# Side-chain requirements of a minibinder against a DjlA-type domain

The target is a co-chaperone DjlA N-terminal domain-containing protein from Erysipelotrichaceae, and the sequence used may represent only one domain of it. Its binding site is a largely helical surface with a hydrophobic centre, a charged rim and an adjoining loop.

Target sequence: MDDQEKRAYAEAILYAANRETGVSSSEFDYFEDFCRKQQMSGEEMREISAEITEGSRTLSEILCSIQNPESQRRLLYDLACMCDTDAGISETELQFLNEVSQMLKIDERTSKEIIRIAQALTMLERQRDRLISGEE

Starting minibinder, 81 residues: NNLKEKKAILMIILAIYELMFKILRRALEEAERIAASGGGNGSTEIIIAILKIIIAFFNKKALDTGIQIFEVKEEEEEEER

Computed backbone of the complex, before any changes:
Amino acid sequence: MDDQEKRAYAEAILYAANRETGVSSSEFDYFEDFCRKQQMSGEEMREISAEITEGSRTLSEILCSIQNPESQRRLLYDLACMCDTDAGISETELQFLNEVSQMLKIDERTSKEIIRIAQALTMLERQRDRLISGEE
Amino acid sequence: NNLKEKKAILMIILAIYELMFKILRRALEEAERIAASGGGNGSTEIIIAILKIIIAFFNKKALDTGIQIFEVKEEEEEEER
Repeated sequence: MDDQEKRAYAEAILYAANRETGVSSSEFDYFEDFCRKQQMSGEEMREISAEITEGSRTLSEILCSIQNPESQRRLLYDLACMCDTDAGISETELQFLNEVSQMLKIDERTSKEIIRIAQALTMLERQRDRLISGEE
Repeated sequence: NNLKEKKAILMIILAIYELMFKILRRALEEAERIAASGGGNGSTEIIIAILKIIIAFFNKKALDTGIQIFEVKEEEEEEER
């Protein structure tokens, strides 16, 4: 992933998290984890945060910089995982994911499967964690 | 040490911002529910607008604080090397 693509990817994550009324702690964790793996600096993160909270870049502008098909499909998966909380993916979140998929030119069948797999894996991870901790 | 103390302070500050965010979010949801049910008035719409501004302020503060914590964690890892 080149530098422009990795920055656009981080921007897409934070854009998705910030859409409605702000970024939750779990959504920030997704953003932080990606930035850490890509060895991004705190200064880059501040630039991205300012761009997203100030509305300086549109979703279309951000996604245009992500042209690698593998990166496009991975982004949809990551966004689906981020949206899939304990209550599941809401209707408005699903509409957003479909919009992203259309902008990334991912065919409808592949998009549905990526979202379904993200939901299944998230559910299994929660079940695993509950069994290990002993909670119900 | 100094970095652990700084991180602890930042985590407390972040927790305060997150609590304020949660409280304001619930207030916004209630105001929007009242407006959707037809029970609201012009004051309800003004309250919703003000809540959104205040939530945006705390969102920016939480993001900045989270980034500061990220930077402290990077410094801790560098010191341990």

The binder's second helix lays Leu63, Ile67 and Phe70 across target Val23, Phe28 and Met45, and forms salt bridges with target Glu32, Arg36 and Arg46. Its first helix meets the target loop at Thr21 and Gly22. All structures and binding outcomes here are predictions, without experimental support. Each round makes substitutions in the current lead, the best binder so far.

## The charged rim and hydrophobic centre

Round 1 puts asparagine in place of Glu71 and arginine in place of Glu74, residues that pair with target Arg46 and Arg36 respectively. Our calculations indicate that this disfavors complex formation. Both salt bridges disappear, as does that between binder Asp64 and target Arg46. A new hydrogen bond from Arg74 to the backbone of target Met40 apparently cannot compensate.

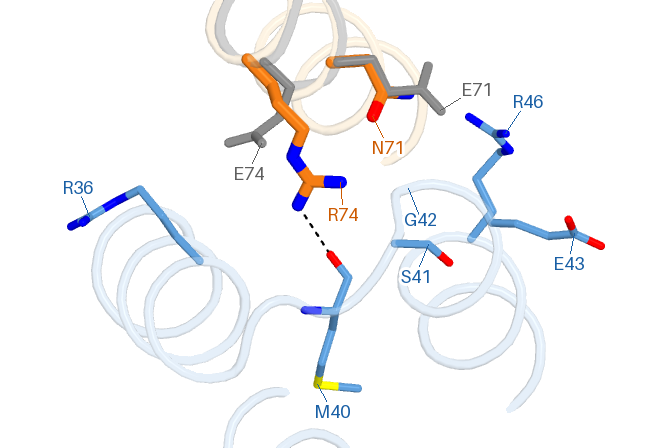
Asparagine in place of Glu71 and arginine in place of Glu74 near target Arg36, Met40 and Arg46, with old side chains gray, new ones orange and target residues blue. These views use one predicted model apiece and draw its polar contacts as dashes; the discussion ignores those that don't recur across predictions.

Round 2 tries proline in place of Lys60, which rests on target Thr53, and methionine in place of Glu71, the partner of target Arg46. With these substitutions, binding is expected to be severely compromised. No reliable bound arrangement emerges. Proline may distort the helix, while methionine cannot form a salt bridge.

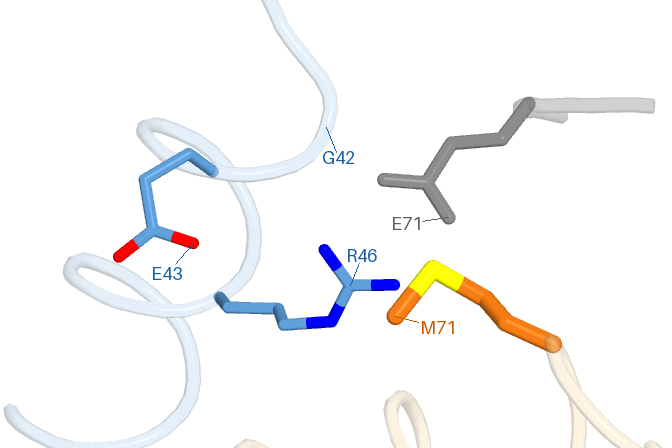
Methionine in place of Glu71, overlaid on the earlier pose near target Gly42 and Arg46.

Round 3 introduces tryptophan in place of both Asn59, which hydrogen-bonds to target Asn18 and Val23, and Phe70, which lies against target Glu32, Arg36, Gly42 and Met45. As modelled, this variant may well bind far less tightly than the current lead. It cannot be placed with confidence, perhaps because the larger rings do not fit.

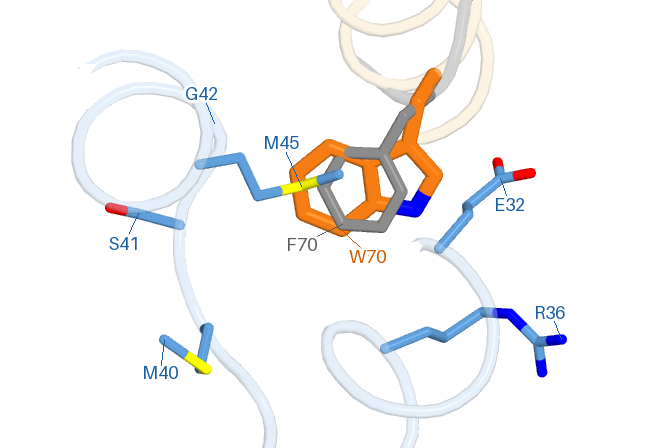
Tryptophan in place of Phe70 beside target Glu32, Arg36 and Met45.

## The loop and its neighbouring surface

Round 4 places leucine in place of Phe21, which contacts target Thr21 and Gly22, and valine in place of Leu63, which contacts target Val23 and Phe28. The calculations indicate that the pair strongly disfavors association. The binding geometry is unresolved, but valine may be too short to reach the hydrophobic surface.

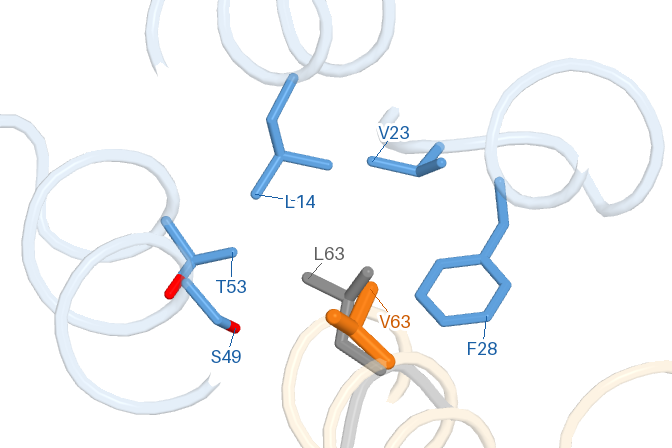
Valine in place of Leu63 near target Val23 and Phe28.

Round 5 tests asparagine in place of Phe21 and leucine in place of Asn59, both of which meet the loop at target Gly22. The prediction is that binding would be compromised. Asn21 makes no lasting contact, and binder Arg25 loses hold of target Thr21. Leu59 touches target Thr21 and Gly22 without the former hydrogen bonds, suggesting that the loop needs polar partners.

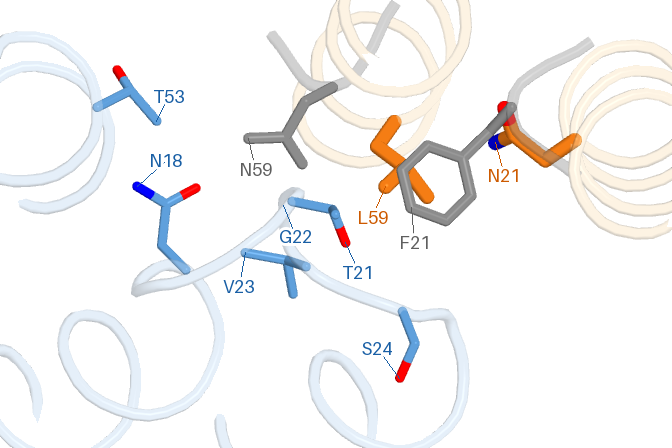
Leucine in place of Asn59 and asparagine in place of Phe21 near target Asn18, Thr21 and Gly22.

Round 6 puts glutamate in place of Leu63, over target Val23 and Phe28, and asparagine in place of Glu74, opposite target Arg36. The variant is predicted to bind much more weakly than the current lead. No credible complex is obtained, plausibly because burying a charge against hydrophobic residues is costly.

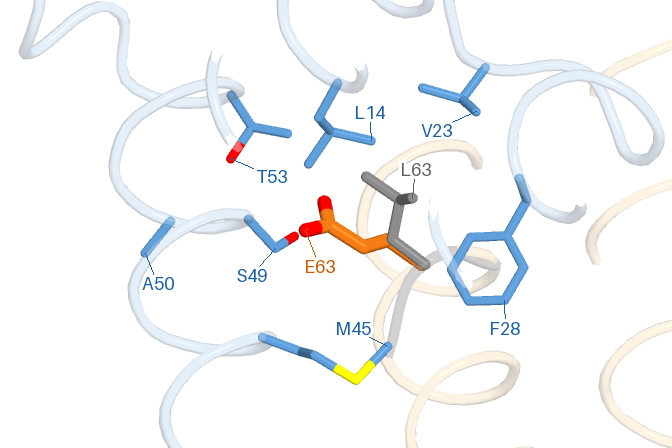
Glutamate in place of Leu63, overlaid on the earlier pose near target Val23 and Phe28.

Round 7 combines glycine in place of Ile16, which has no stable target contact, with methionine in place of Phe21, beside target Thr21 and Gly22. Our calculations indicate that this favors complex formation, and the variant replaces the starting design as the current lead. Met21 only grazes the loop, while the hydrogen bond from binder Arg25 shifts to the backbone of target Thr21. These small changes do not explain the gain, and neither substitution can be credited alone.

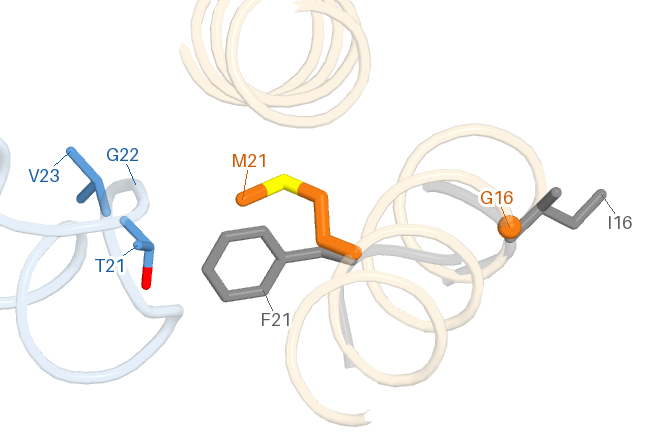
Methionine in place of Phe21 and glycine in place of Ile16, with target Thr21, Gly22 and Val23.

## The face of the second helix

Round 8 tries arginine in place of Lys73 and glutamine in place of Glu74, which bridge to target Glu32 and Arg36 respectively. Binding is expected to be about unchanged, so the lead stays. Arg73 keeps its bridge, whereas Gln74 merely brushes target Met40 and Gly42. The lost bridge may be dispensable, or offset by relief of the repulsion between binder Lys73 and target Arg36.

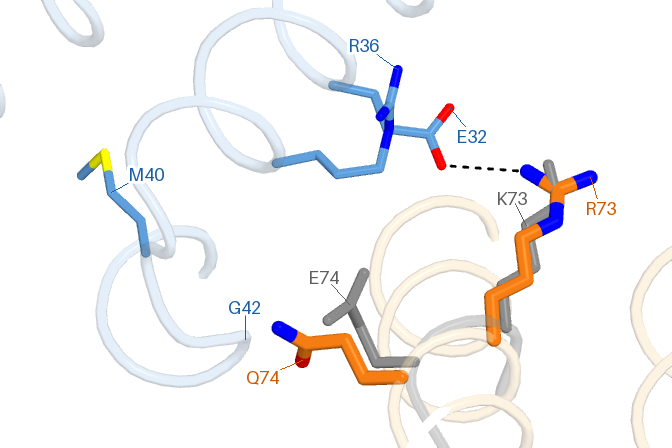
Arginine in place of Lys73 and glutamine in place of Glu74 near target Glu32 and Arg36.

Round 9 introduces methionine in place of both Phe70 and Glu71, whose partners include target Met45 and Arg46 respectively. As modelled, this variant may well bind far less tightly than the current lead. Its placement is uncertain; flexible, neutral chains presumably stand in poorly for a flat ring and a charge.

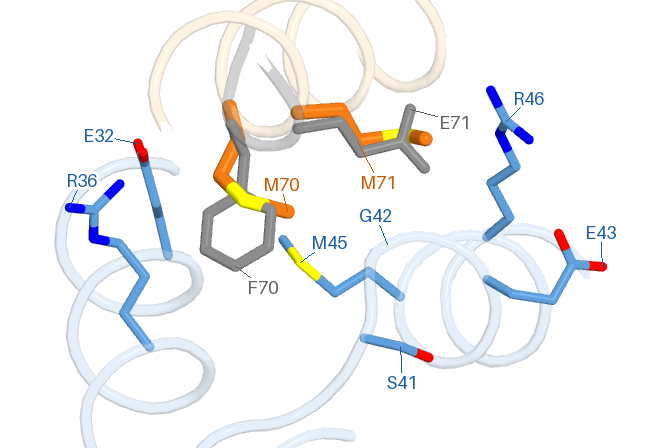
Methionine in place of Phe70 and Glu71 near target Arg36, Met45 and Arg46.

Round 10 alters the same contacts with isoleucine in place of Phe70 and aspartate in place of Glu71. Complex formation is calculated to be strongly disfavored, and no dependable structure results. Although the charge survives, aspartate's shorter reach or the missing ring could be responsible.

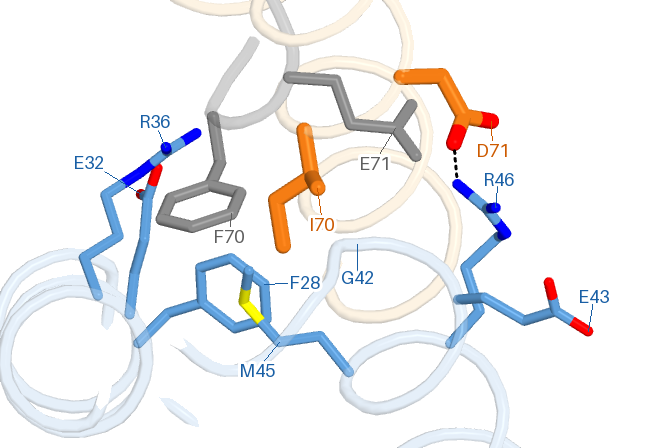
Isoleucine in place of Phe70 and aspartate in place of Glu71 near target Gly42, Met45 and Arg46.

Round 11 puts phenylalanine in place of Leu63, against target Val23 and Phe28, and leucine in place of Glu74, paired with target Arg36. Binding is predicted to be greatly impaired, and no convincing fit is found. Because round 8 tolerates losing Glu74, crowding at position 63 seems the likelier cause.

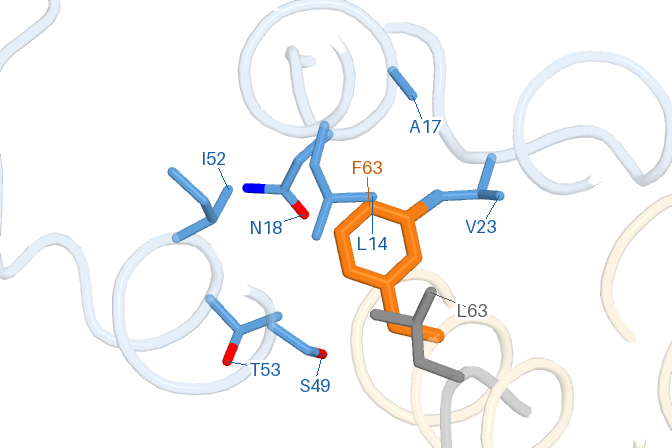
Phenylalanine in place of Leu63 near target Leu14, Val23 and Thr53.

Round 12 tests leucine in place of Ile67, which contacts target Phe28, Gly42, Met45 and Arg46, and tyrosine in place of Phe70, which shares target Gly42 and Met45. The variant is expected to bind much less tightly than the current lead. Its contacts cannot be assigned, but so large an effect from conservative changes suggests a strict requirement for shape.

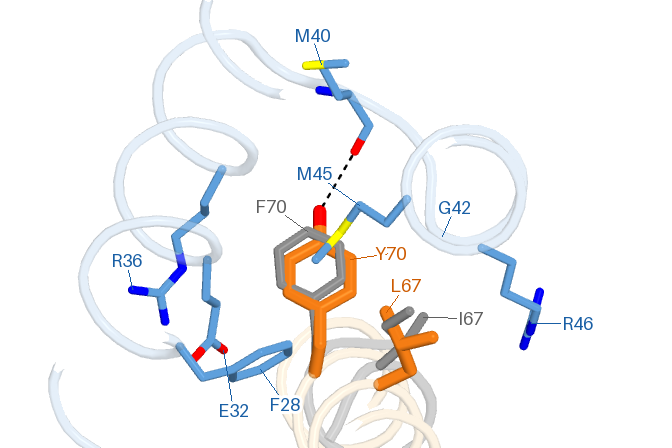
Tyrosine in place of Phe70 and leucine in place of Ile67 near target Phe28, Gly42 and Met45.

## The centre and its flanks

Round 13 brings lysine in place of Arg25, hydrogen-bonded to target Thr21, and leucine in place of Gly66, which grazes target Phe28. Our calculations indicate that this disfavors binding. Lys25 keeps the bond, Leu66 settles on target Phe28 and binder Glu18 gains a hydrogen bond to target Ser25, although binder Ile55 leaves target Thr21. These contacts do not readily explain the decline.

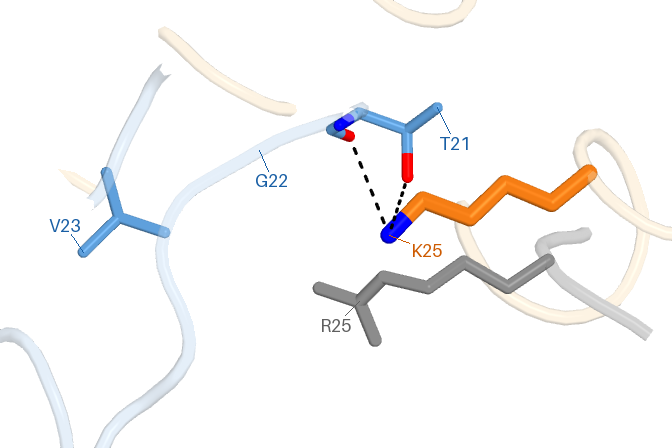
Lysine in place of Arg25 beside target Thr21, Gly22 and Val23.

Round 14 puts lysine in place of Glu71 and threonine in place of Glu74, the partners of target Arg46 and Arg36. The prediction is that binding would be severely weakened. No trustworthy complex emerges, consistent with a positive charge facing an arginine-bearing rim.

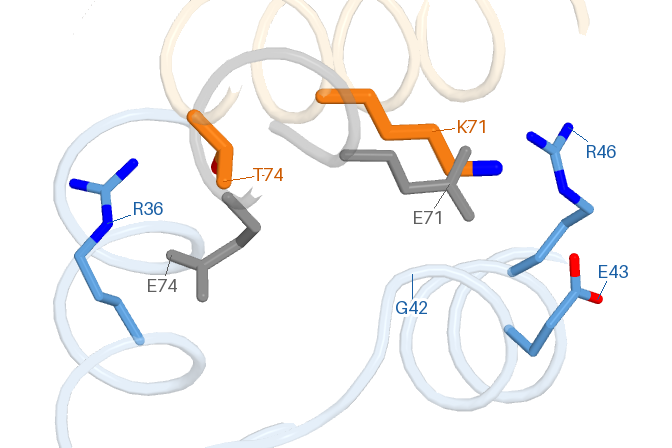
Lysine in place of Glu71 and threonine in place of Glu74 near target Arg36 and Arg46.

Round 15 tries valine in place of Ile67, over target Phe28 and Met45, and tryptophan in place of Gln68, which skims target Arg46. This variant is predicted to bind less tightly than the current lead. Val67 retains the same partners, Trp68 finds none, and binder Asp64 loses its bridge to target Arg46. That loss or looser packing may account for the result.

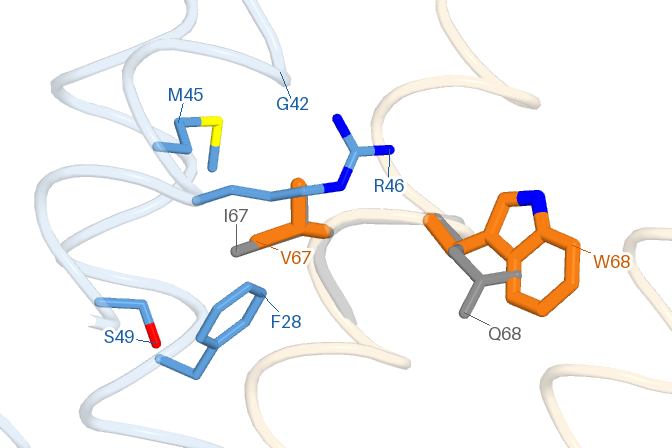
Valine in place of Ile67 and tryptophan in place of Gln68 near target Phe28, Met45 and Arg46.

Round 16 introduces alanine in place of Glu75 and asparagine in place of Arg81, neither in sustained contact with the target. The calculations indicate a roughly neutral effect, and the lead is retained. The new residues also stay clear, which probably explains the indifference.

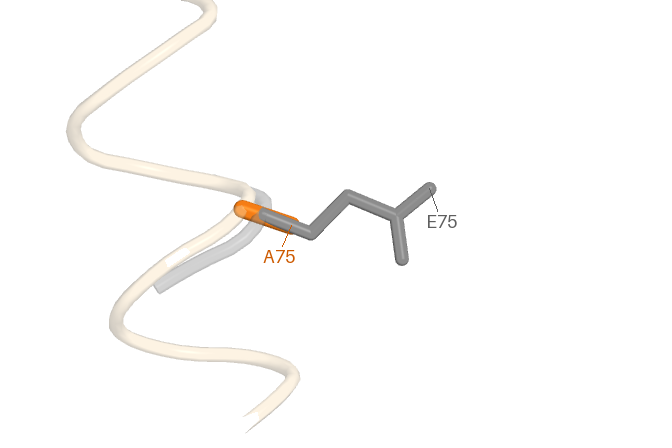
Alanine in place of Glu75, with no target residue close enough to draw.

Round 17 combines tryptophan in place of Glu18, which lightly touches target Ser25, with valine in place of Ile69, which has no persistent target contact. Binding is expected to improve, and this variant becomes the current lead. Trp18 covers target Val23, Ser24, Ser25 and Phe28, and binder Arg25 gains a hydrogen bond to target Thr21. Val69 remains outside the interface, so the broad indole ring is the likelier contributor, although it is not tested alone.

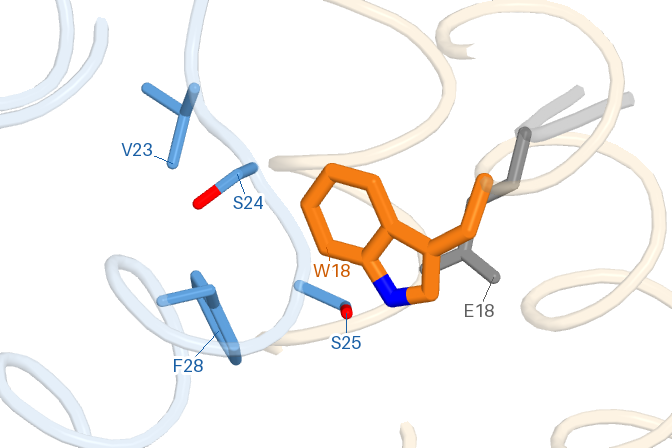
Tryptophan in place of Glu18 beside target Val23, Ser24, Ser25 and Phe28.

Round 18 puts asparagine in place of Phe70, against target Arg36 and Met45, and histidine in place of Lys73, paired with target Glu32. As modelled, the variant may well bind far less tightly than the current lead. It has no well-defined bound position, plausibly because a small amide cannot replace the ring and mostly neutral histidine pairs poorly with glutamate.

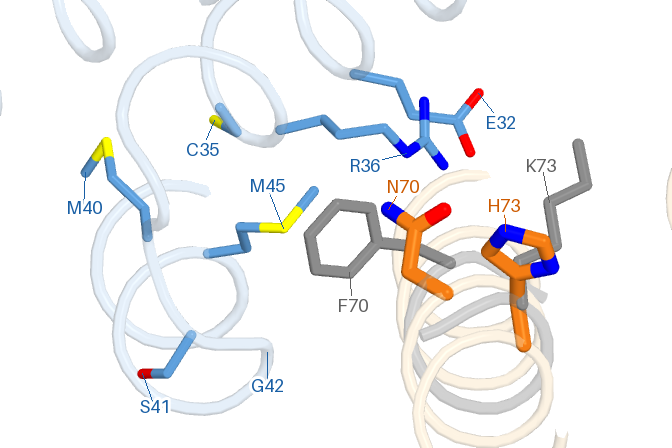
Asparagine in place of Phe70 and histidine in place of Lys73, overlaid on the earlier pose near target Glu32, Arg36 and Met45.

## The interface as a whole

The best design comes from round 17 and carries Gly16, Trp18, Met21 and Val69. Its interface is confidently modelled and predicted to be far better than the starting one.

Final sequence: NNLKEKKAILMIILAGYWLMMKILRRALEEAERIAASGGGNGSTEIIIAILKIIIAFFNKKALDTGIQVFEVKEEEEEEER

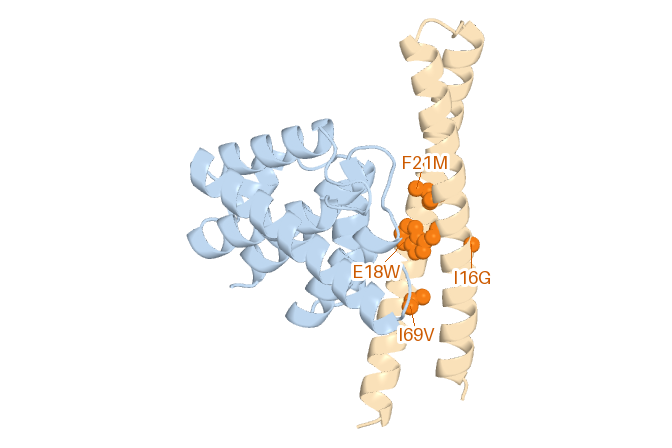
The final complex, with the target pale blue, the binder pale orange and side chains that differ from the start as orange spheres.

The predictions favor a closely fitted hydrophobic centre of binder Leu63, Ile67 and Phe70. Every variant altering one of these fares worse, though always with a second substitution present. At the target loop, they favor hydrogen bonding from binder Asn59 and Arg25, alongside a broad aromatic side chain at position 18 and methionine at 21.

On the rim, they favor acidic residues at binder positions 64 and 71, facing target Arg46, and lysine or arginine at 73, facing target Glu32. Binder Glu74 appears more negotiable, and positions 75 and 81 tolerate the changes tried. The changes to avoid are reshaping the centre or making it polar, removing hydrogen bonds to the loop, neutralizing or reversing the charge at 71, and placing proline within the second helix.